A binder for this site on a transcriptional repressor from a Cyclobacteriaceae bacterium has to reconcile two kinds of chemistry. Exposed aromatic and aliphatic side chains offer surface to bury, but they lie among hydroxyls, charges and loop backbone, which give up their water at a cost unless new partners replace it. All structures here are models, and every effect on binding comes from a computed assessment of the interface, not from an experiment.

The target sequence is: MSELPSRVQELISTPTREEIFKMINSQQDGFTFLDVYTALKNKGINVSITSVQNLLKALSYRGYLKEYNLKKTKTPGRSTIHYKKQHHS

The starting minibinder, of 87 residues, is: DELEEEVEEEELEEEVKESLKEIIKNYPSFDEQLQYEIIYYVMEKVVPKLKEGAIFKLSLYDGGETLDISVERISKNQFRLRIRARR

Predicted structure:
């Protein structure tokens, strides 16, 4: 956890992204975008929904996070994106 | 009686979900995926934990506007949903 791949480190280029990244790291696996967003708002950290969504997508593309879907409910084809942290060895 | 209460709670939660869907579709700055994620969060993380008389508030900022969402449990059998846009 203390060492980050350079491709991930590049994403944490602003104080705002650093705060979002810290919040992502504090989540238990299985978290959603709104778990992160609400936690940031509760700490008084003002960010846009796009800022949080973009970092989550970037981290997933770079392999830091894994996206997965939980189908639940009556809405066909609809799912909620969940995230878990990937451990690279 | 306990089984009947669980069925009534599930029916109430479904009514809340459908009402939330109807309200939130009026805010086109939210794409379908975001609308679904908001509905999921409210229904899975908020509604089951909301005690009578309690209110949950969430403010979503898109870079220009803030969307305020509130979910209040008025009584055992009633929720109140409000969604409001502000700048």

The binder engages through its second helix and second strand. On the helix, Leu34, Ile38 and Tyr41 cover target Phe33, Leu34 and Thr38, while Gln33, Tyr36 and Tyr40 reach the target segment from Arg78 to His82. The strand lies along target Tyr37 and Ile49. Replacements always refer to the binder, and each variant is compared with its parent, the best design so far.

The first variant combines Y36Q and E37L in the second helix and is expected to reduce affinity. In the parent, binder Tyr36 rests against target Arg78, while binder Glu37 only grazes target Phe33, Leu34, Thr80 and Ile81. The variant has no reliably modelled binding mode, so a cost from losing the ring is only an inference.

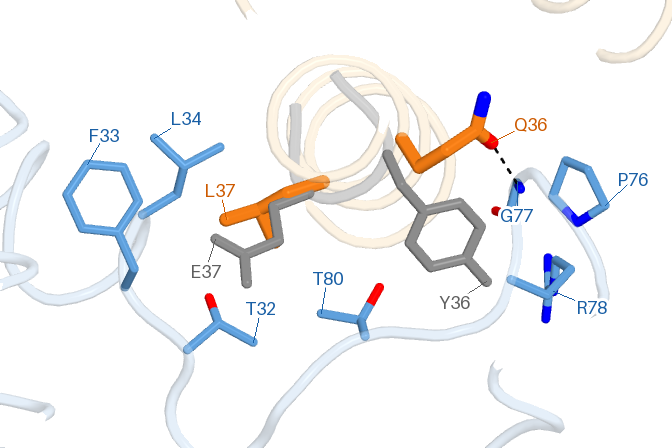
Y36Q and E37L near target Phe33, Arg78 and Thr80, with old side chains gray, new ones orange and target residues blue. Dashes in these pictures mark polar contacts in a single prediction; the discussion ignores those that don't recur across predictions.

Pairing F30L with E37F is expected to reduce affinity sharply. Binder Phe30, in a loop, lightly touches target Ile49 in the parent. A rigid ring at binder position 37 may crowd the surface around target Phe33 and Thr80, but the new complex is too uncertain to show this.

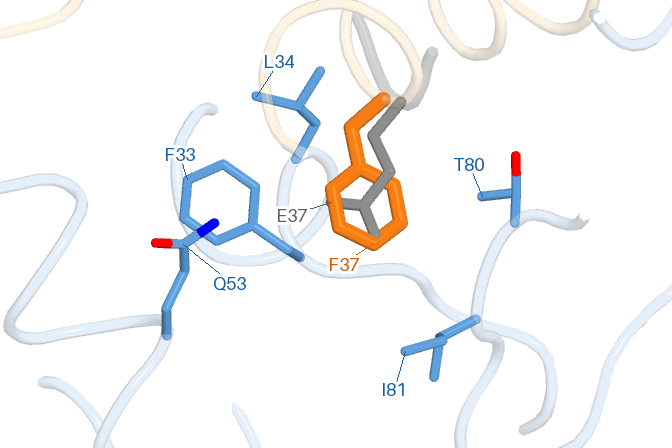
E37F beside target Phe33, Leu34, Thr80 and Ile81.

With E44W in the second helix and S59M in the second strand, affinity is expected to fall. Binder Glu44 has no stable partner, and binder Ser59 bonds to target Tyr37 through its backbone, which methionine could also do. These contacts do not explain the loss, and the variant cannot be placed confidently.

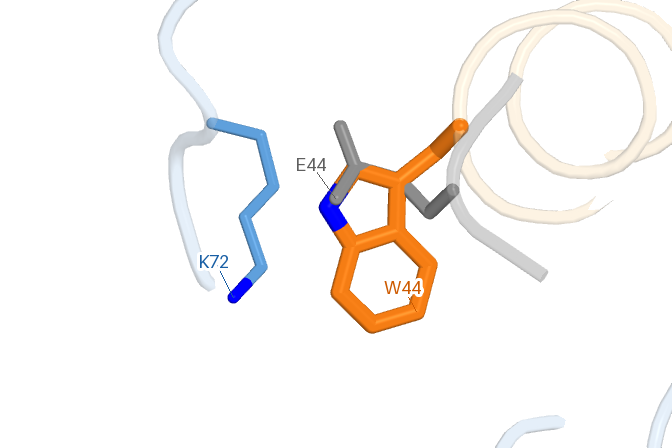
E44W and target Lys72.

S59D together with S75G is also expected to reduce affinity. The first puts a charge where the binder backbone meets target Tyr37; the second, at a third-strand position without steady target contact, introduces glycine, which often destabilizes sheets. No dependable pose is available to distinguish these possibilities.

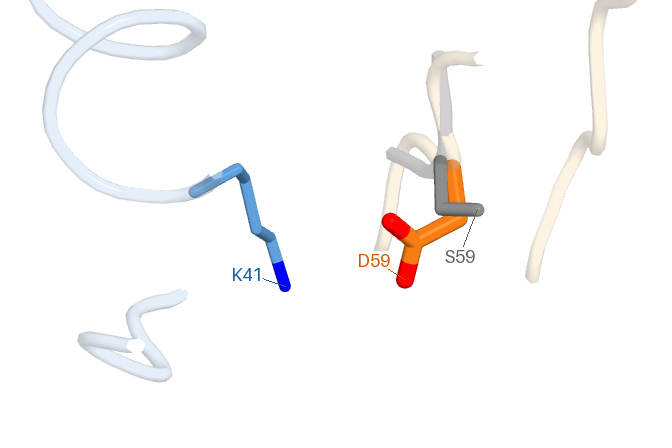
S59D and target Lys41.

For E37Y with Y41I, a large reduction in affinity is expected. The parent's Tyr41 lies across target Leu34, Asp35 and Thr38 and hydrogen-bonds to that threonine. Isoleucine probably covers this patch poorly, while binder position 37 again receives a bulky ring, although the resulting arrangement is unresolved.

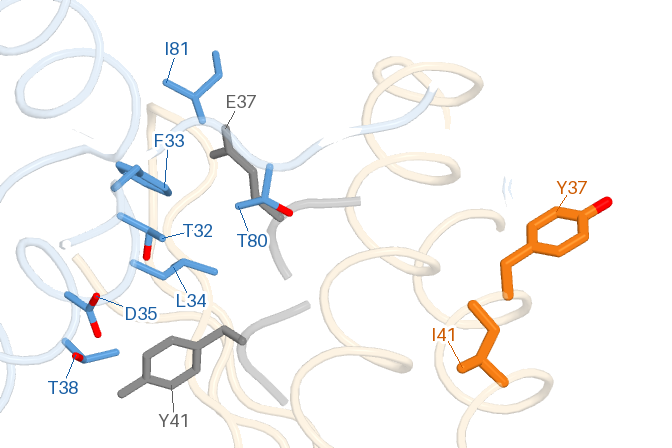
E37Y and Y41I superimposed on the parent's pose, near target Phe33, Leu34, Thr38 and Thr80.

The variant carrying K17R and E37D is expected to enhance affinity greatly and becomes the parent. Where glutamate made only glancing contacts, binder Asp37 packs against target Phe33 and hydrogen-bonds to target Thr80. Being one methylene shorter plausibly positions the carboxylate better. Binder Arg17, in the first helix, newly brushes target Lys74 and Thr75, so the credit cannot be assigned to aspartate alone. Elsewhere, binder Glu13, Gln33 and Tyr36 gain polar links to target Lys74, Arg78 and Thr75, respectively, while binder Ile38 loses its packing against target Leu34.

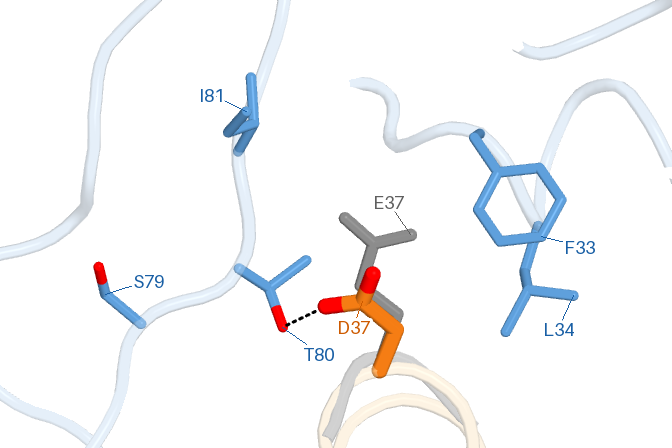
E37D among target Phe33, Leu34, Ser79, Thr80 and Ile81.

Adding Y41F and Q78K is expected to enhance affinity further, and both are carried forward. Binder Phe41 gives up the hydrogen bond to target Thr38 but still covers target Leu34, Asp35 and Thr38, suggesting that the ring matters more than the hydroxyl. Binder position 78, in the fourth strand, has no steady target contact before or after, though an indirect contribution is possible. Binder Ile38 regains target Leu34, and binder Asp62 engages target Ile49 and Thr50, while the three polar links just gained elsewhere disappear.

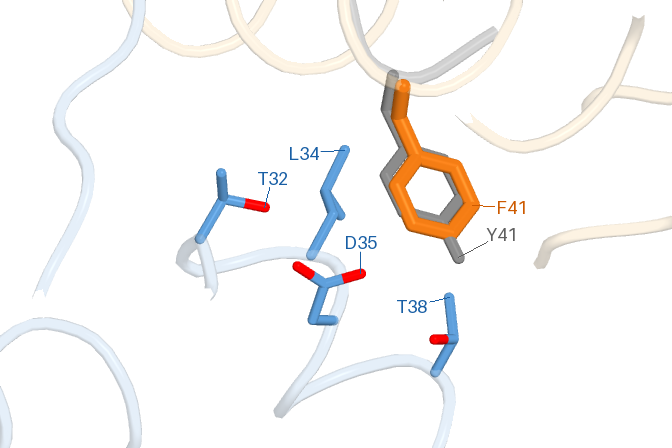
Y41F beside target Thr32, Leu34, Asp35 and Thr38.

The neighbouring strand replacements S59W and L60F are expected to reduce affinity severely. In the parent, binder Leu60 fits against target Tyr37 and Ile49, and binder Ser59 skims target Tyr37 and Lys41. Two larger side chains may keep the strand from seating, but no trustworthy complex emerges.

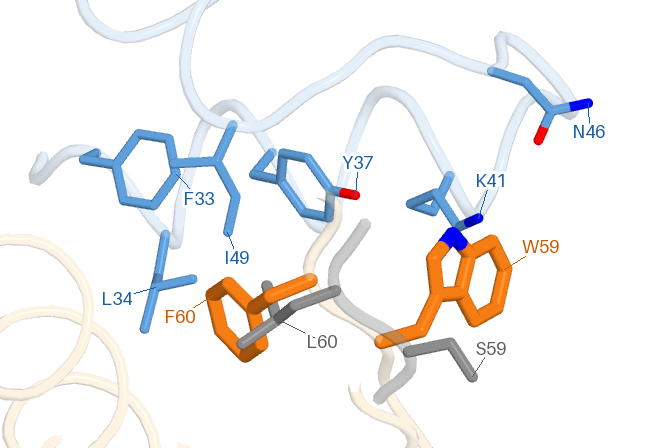
S59W and L60F superimposed on the parent's pose, near target Tyr37, Lys41 and Ile49.

Much lower affinity is expected from E32S with F41A. Binder Glu32 only brushes target Arg78, whereas alanine removes the ring that covers target Leu34, Asp35 and Thr38. That lost packing is the likelier cause, although the replacements are not separated and the variant's placement is uncertain.

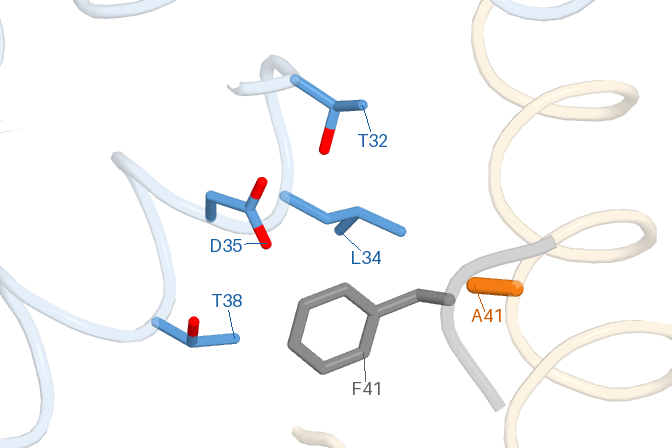
F41A facing target Leu34, Asp35 and Thr38.

E32Q with K45V is expected to leave affinity essentially unchanged, and the parent is retained. Binder Lys45, on the second helix, forms a salt bridge with target Asp35, which valine scarcely reaches. Binder Gln32 has no steady contact, and binder Gln33 loses its bond to target Ser79. These polar interactions appear dispensable here, perhaps because water competes well for them.

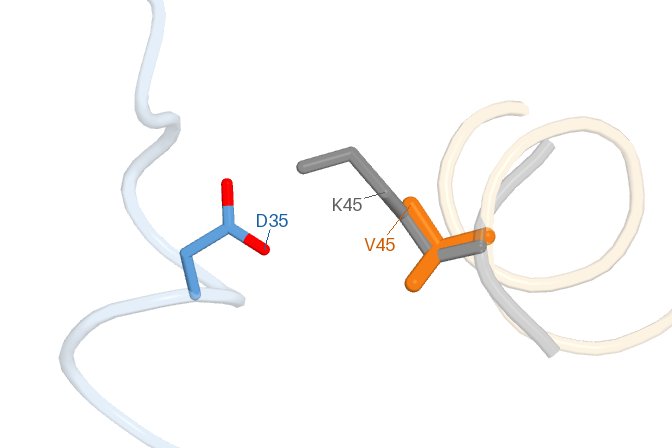
K45V and target Asp35.

Introducing Q33M and Y36K is expected to reduce affinity markedly. Methionine loses the hydrogen bond to the backbone of target Ser79. Binder Tyr36 packs against and hydrogen-bonds to target Arg78, and bonds through its backbone to target Thr80; lysine merely grazes that threonine and may be repelled by the arginine. Since the previous variant tolerates losing the bond to serine, the tyrosine seems the greater loss. Binder Asp62 also disengages from target Ile49 and Thr50.

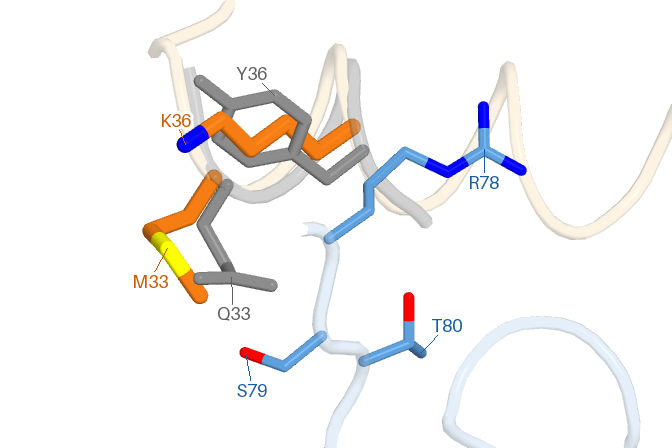
Q33M and Y36K alongside target Arg78, Ser79 and Thr80.

A steep drop in affinity is likewise expected for Y36Q with D37W. The pair removes both the ring lying against target Arg78 and the carboxylate at target Thr80. Tryptophan is probably too large for the space that aspartate occupies, though the modelling settles on no convincing arrangement.

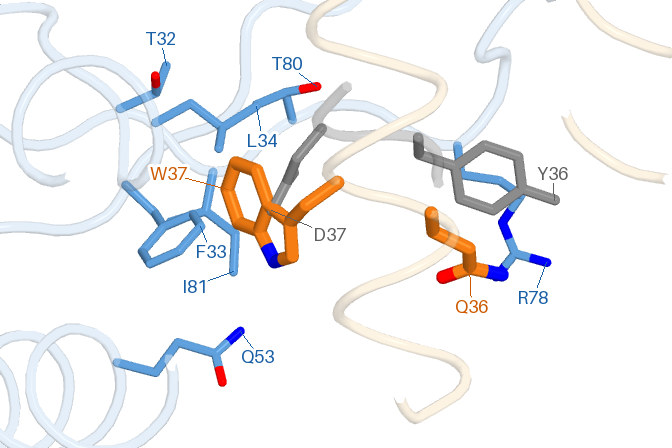
Y36Q and D37W near target Phe33, Arg78 and Thr80.

Y40M combined with S59Y is expected to reduce affinity. Binder Tyr40 contacts target Thr32, Thr80 and His82 and hydrogen-bonds to the histidine, whereas methionine keeps only a marginal contact with target Thr80. Binder Tyr59 touches target Tyr37 and Lys41 as lightly as serine does, which points to the helix replacement as the probable cause.

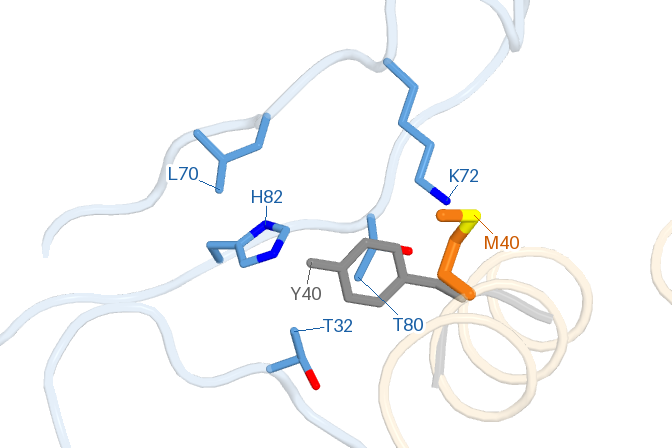
Y40M among target Thr32, Leu70, Thr80 and His82.

When Y36E accompanies S59M, expected affinity falls substantially. Glutamate might seem a natural partner for target Arg78, yet it hardly touches that residue or target Thr80, suggesting that opposite charge cannot substitute for the ring. Binder Asp62 again loses target Ile49 and Thr50. Gains that include a backbone bond from binder Met59 to target Tyr37 do not compensate.

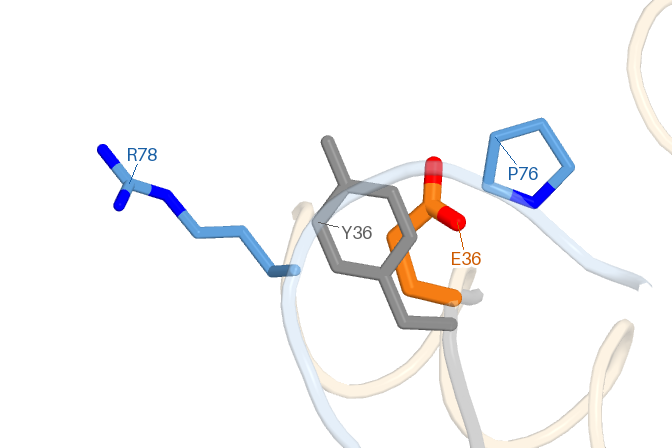
Y36E beside target Pro76 and Arg78.

R17K and D37E, which restore two starting residues, are expected to reduce affinity strongly. Neither arginine nor lysine at binder position 17 holds a steady contact in this background. Binder Glu37 lies against target Thr80 without aspartate's hydrogen bond, and binder Asp62 loses its contacts. This strengthens the inference that side-chain length at binder position 37 matters, since the charge is the same.

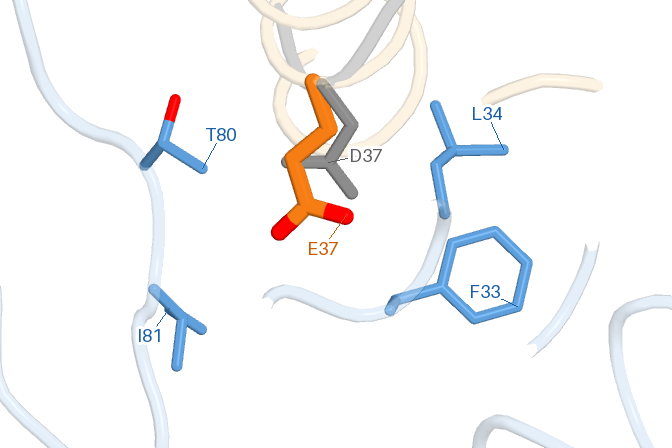
D37E near target Phe33, Leu34, Thr80 and Ile81.

The combination of I38Y and L58I is expected to reduce affinity considerably. Binder Tyr38 still packs against target Leu34, and binder Ile58 meets target Tyr37 and Thr38 more firmly than leucine does, so local contacts do not explain the result. Binder Phe30 and Asp62, however, both lose their packing against target Ile49, which may reflect an unfavourable shift across the interface.

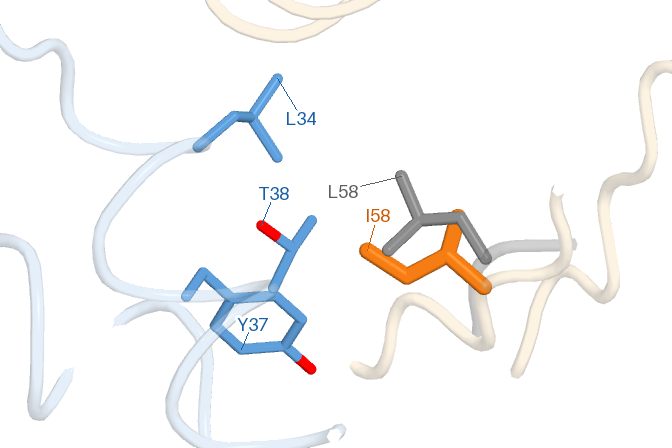
L58I facing target Leu34, Tyr37 and Thr38.

The best design overall carries K17R, E37D, Y41F and Q78K. Its interface is modelled with confidence, and its predicted affinity is far higher than that of the start.

Its sequence is: DELEEEVEEEELEEEVRESLKEIIKNYPSFDEQLQYDIIYFVMEKVVPKLKEGAIFKLSLYDGGETLDISVERISKNKFRLRIRARR

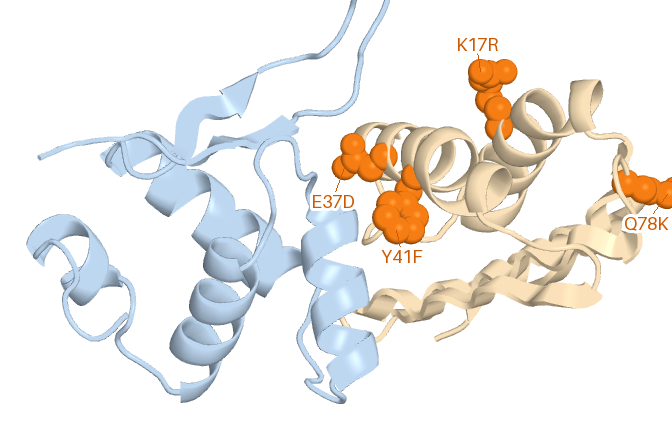
The final complex, with the target pale blue, the binder pale orange and side chains that differ from the start as orange spheres.

The predictions favor a helix that presents aromatic rings around one short acidic side chain: binder Tyr36 against target Arg78, binder Asp37 bonded to target Thr80, binder Tyr40 at target His82, and binder Phe41 over target Leu34 and Thr38. They also favor keeping binder Ile38 on target Leu34, and binder Phe30, Leu60, Asp62 and the Tyr61 backbone gathered around target Ile49. The salt bridge from binder Lys45 appears optional. Because the replacements come in pairs, these assignments remain inferences, but the models argue against longer or bulkier residues at binder position 37, removing the rings at 36, 40 or 41, and enlarging 59 and 60 together.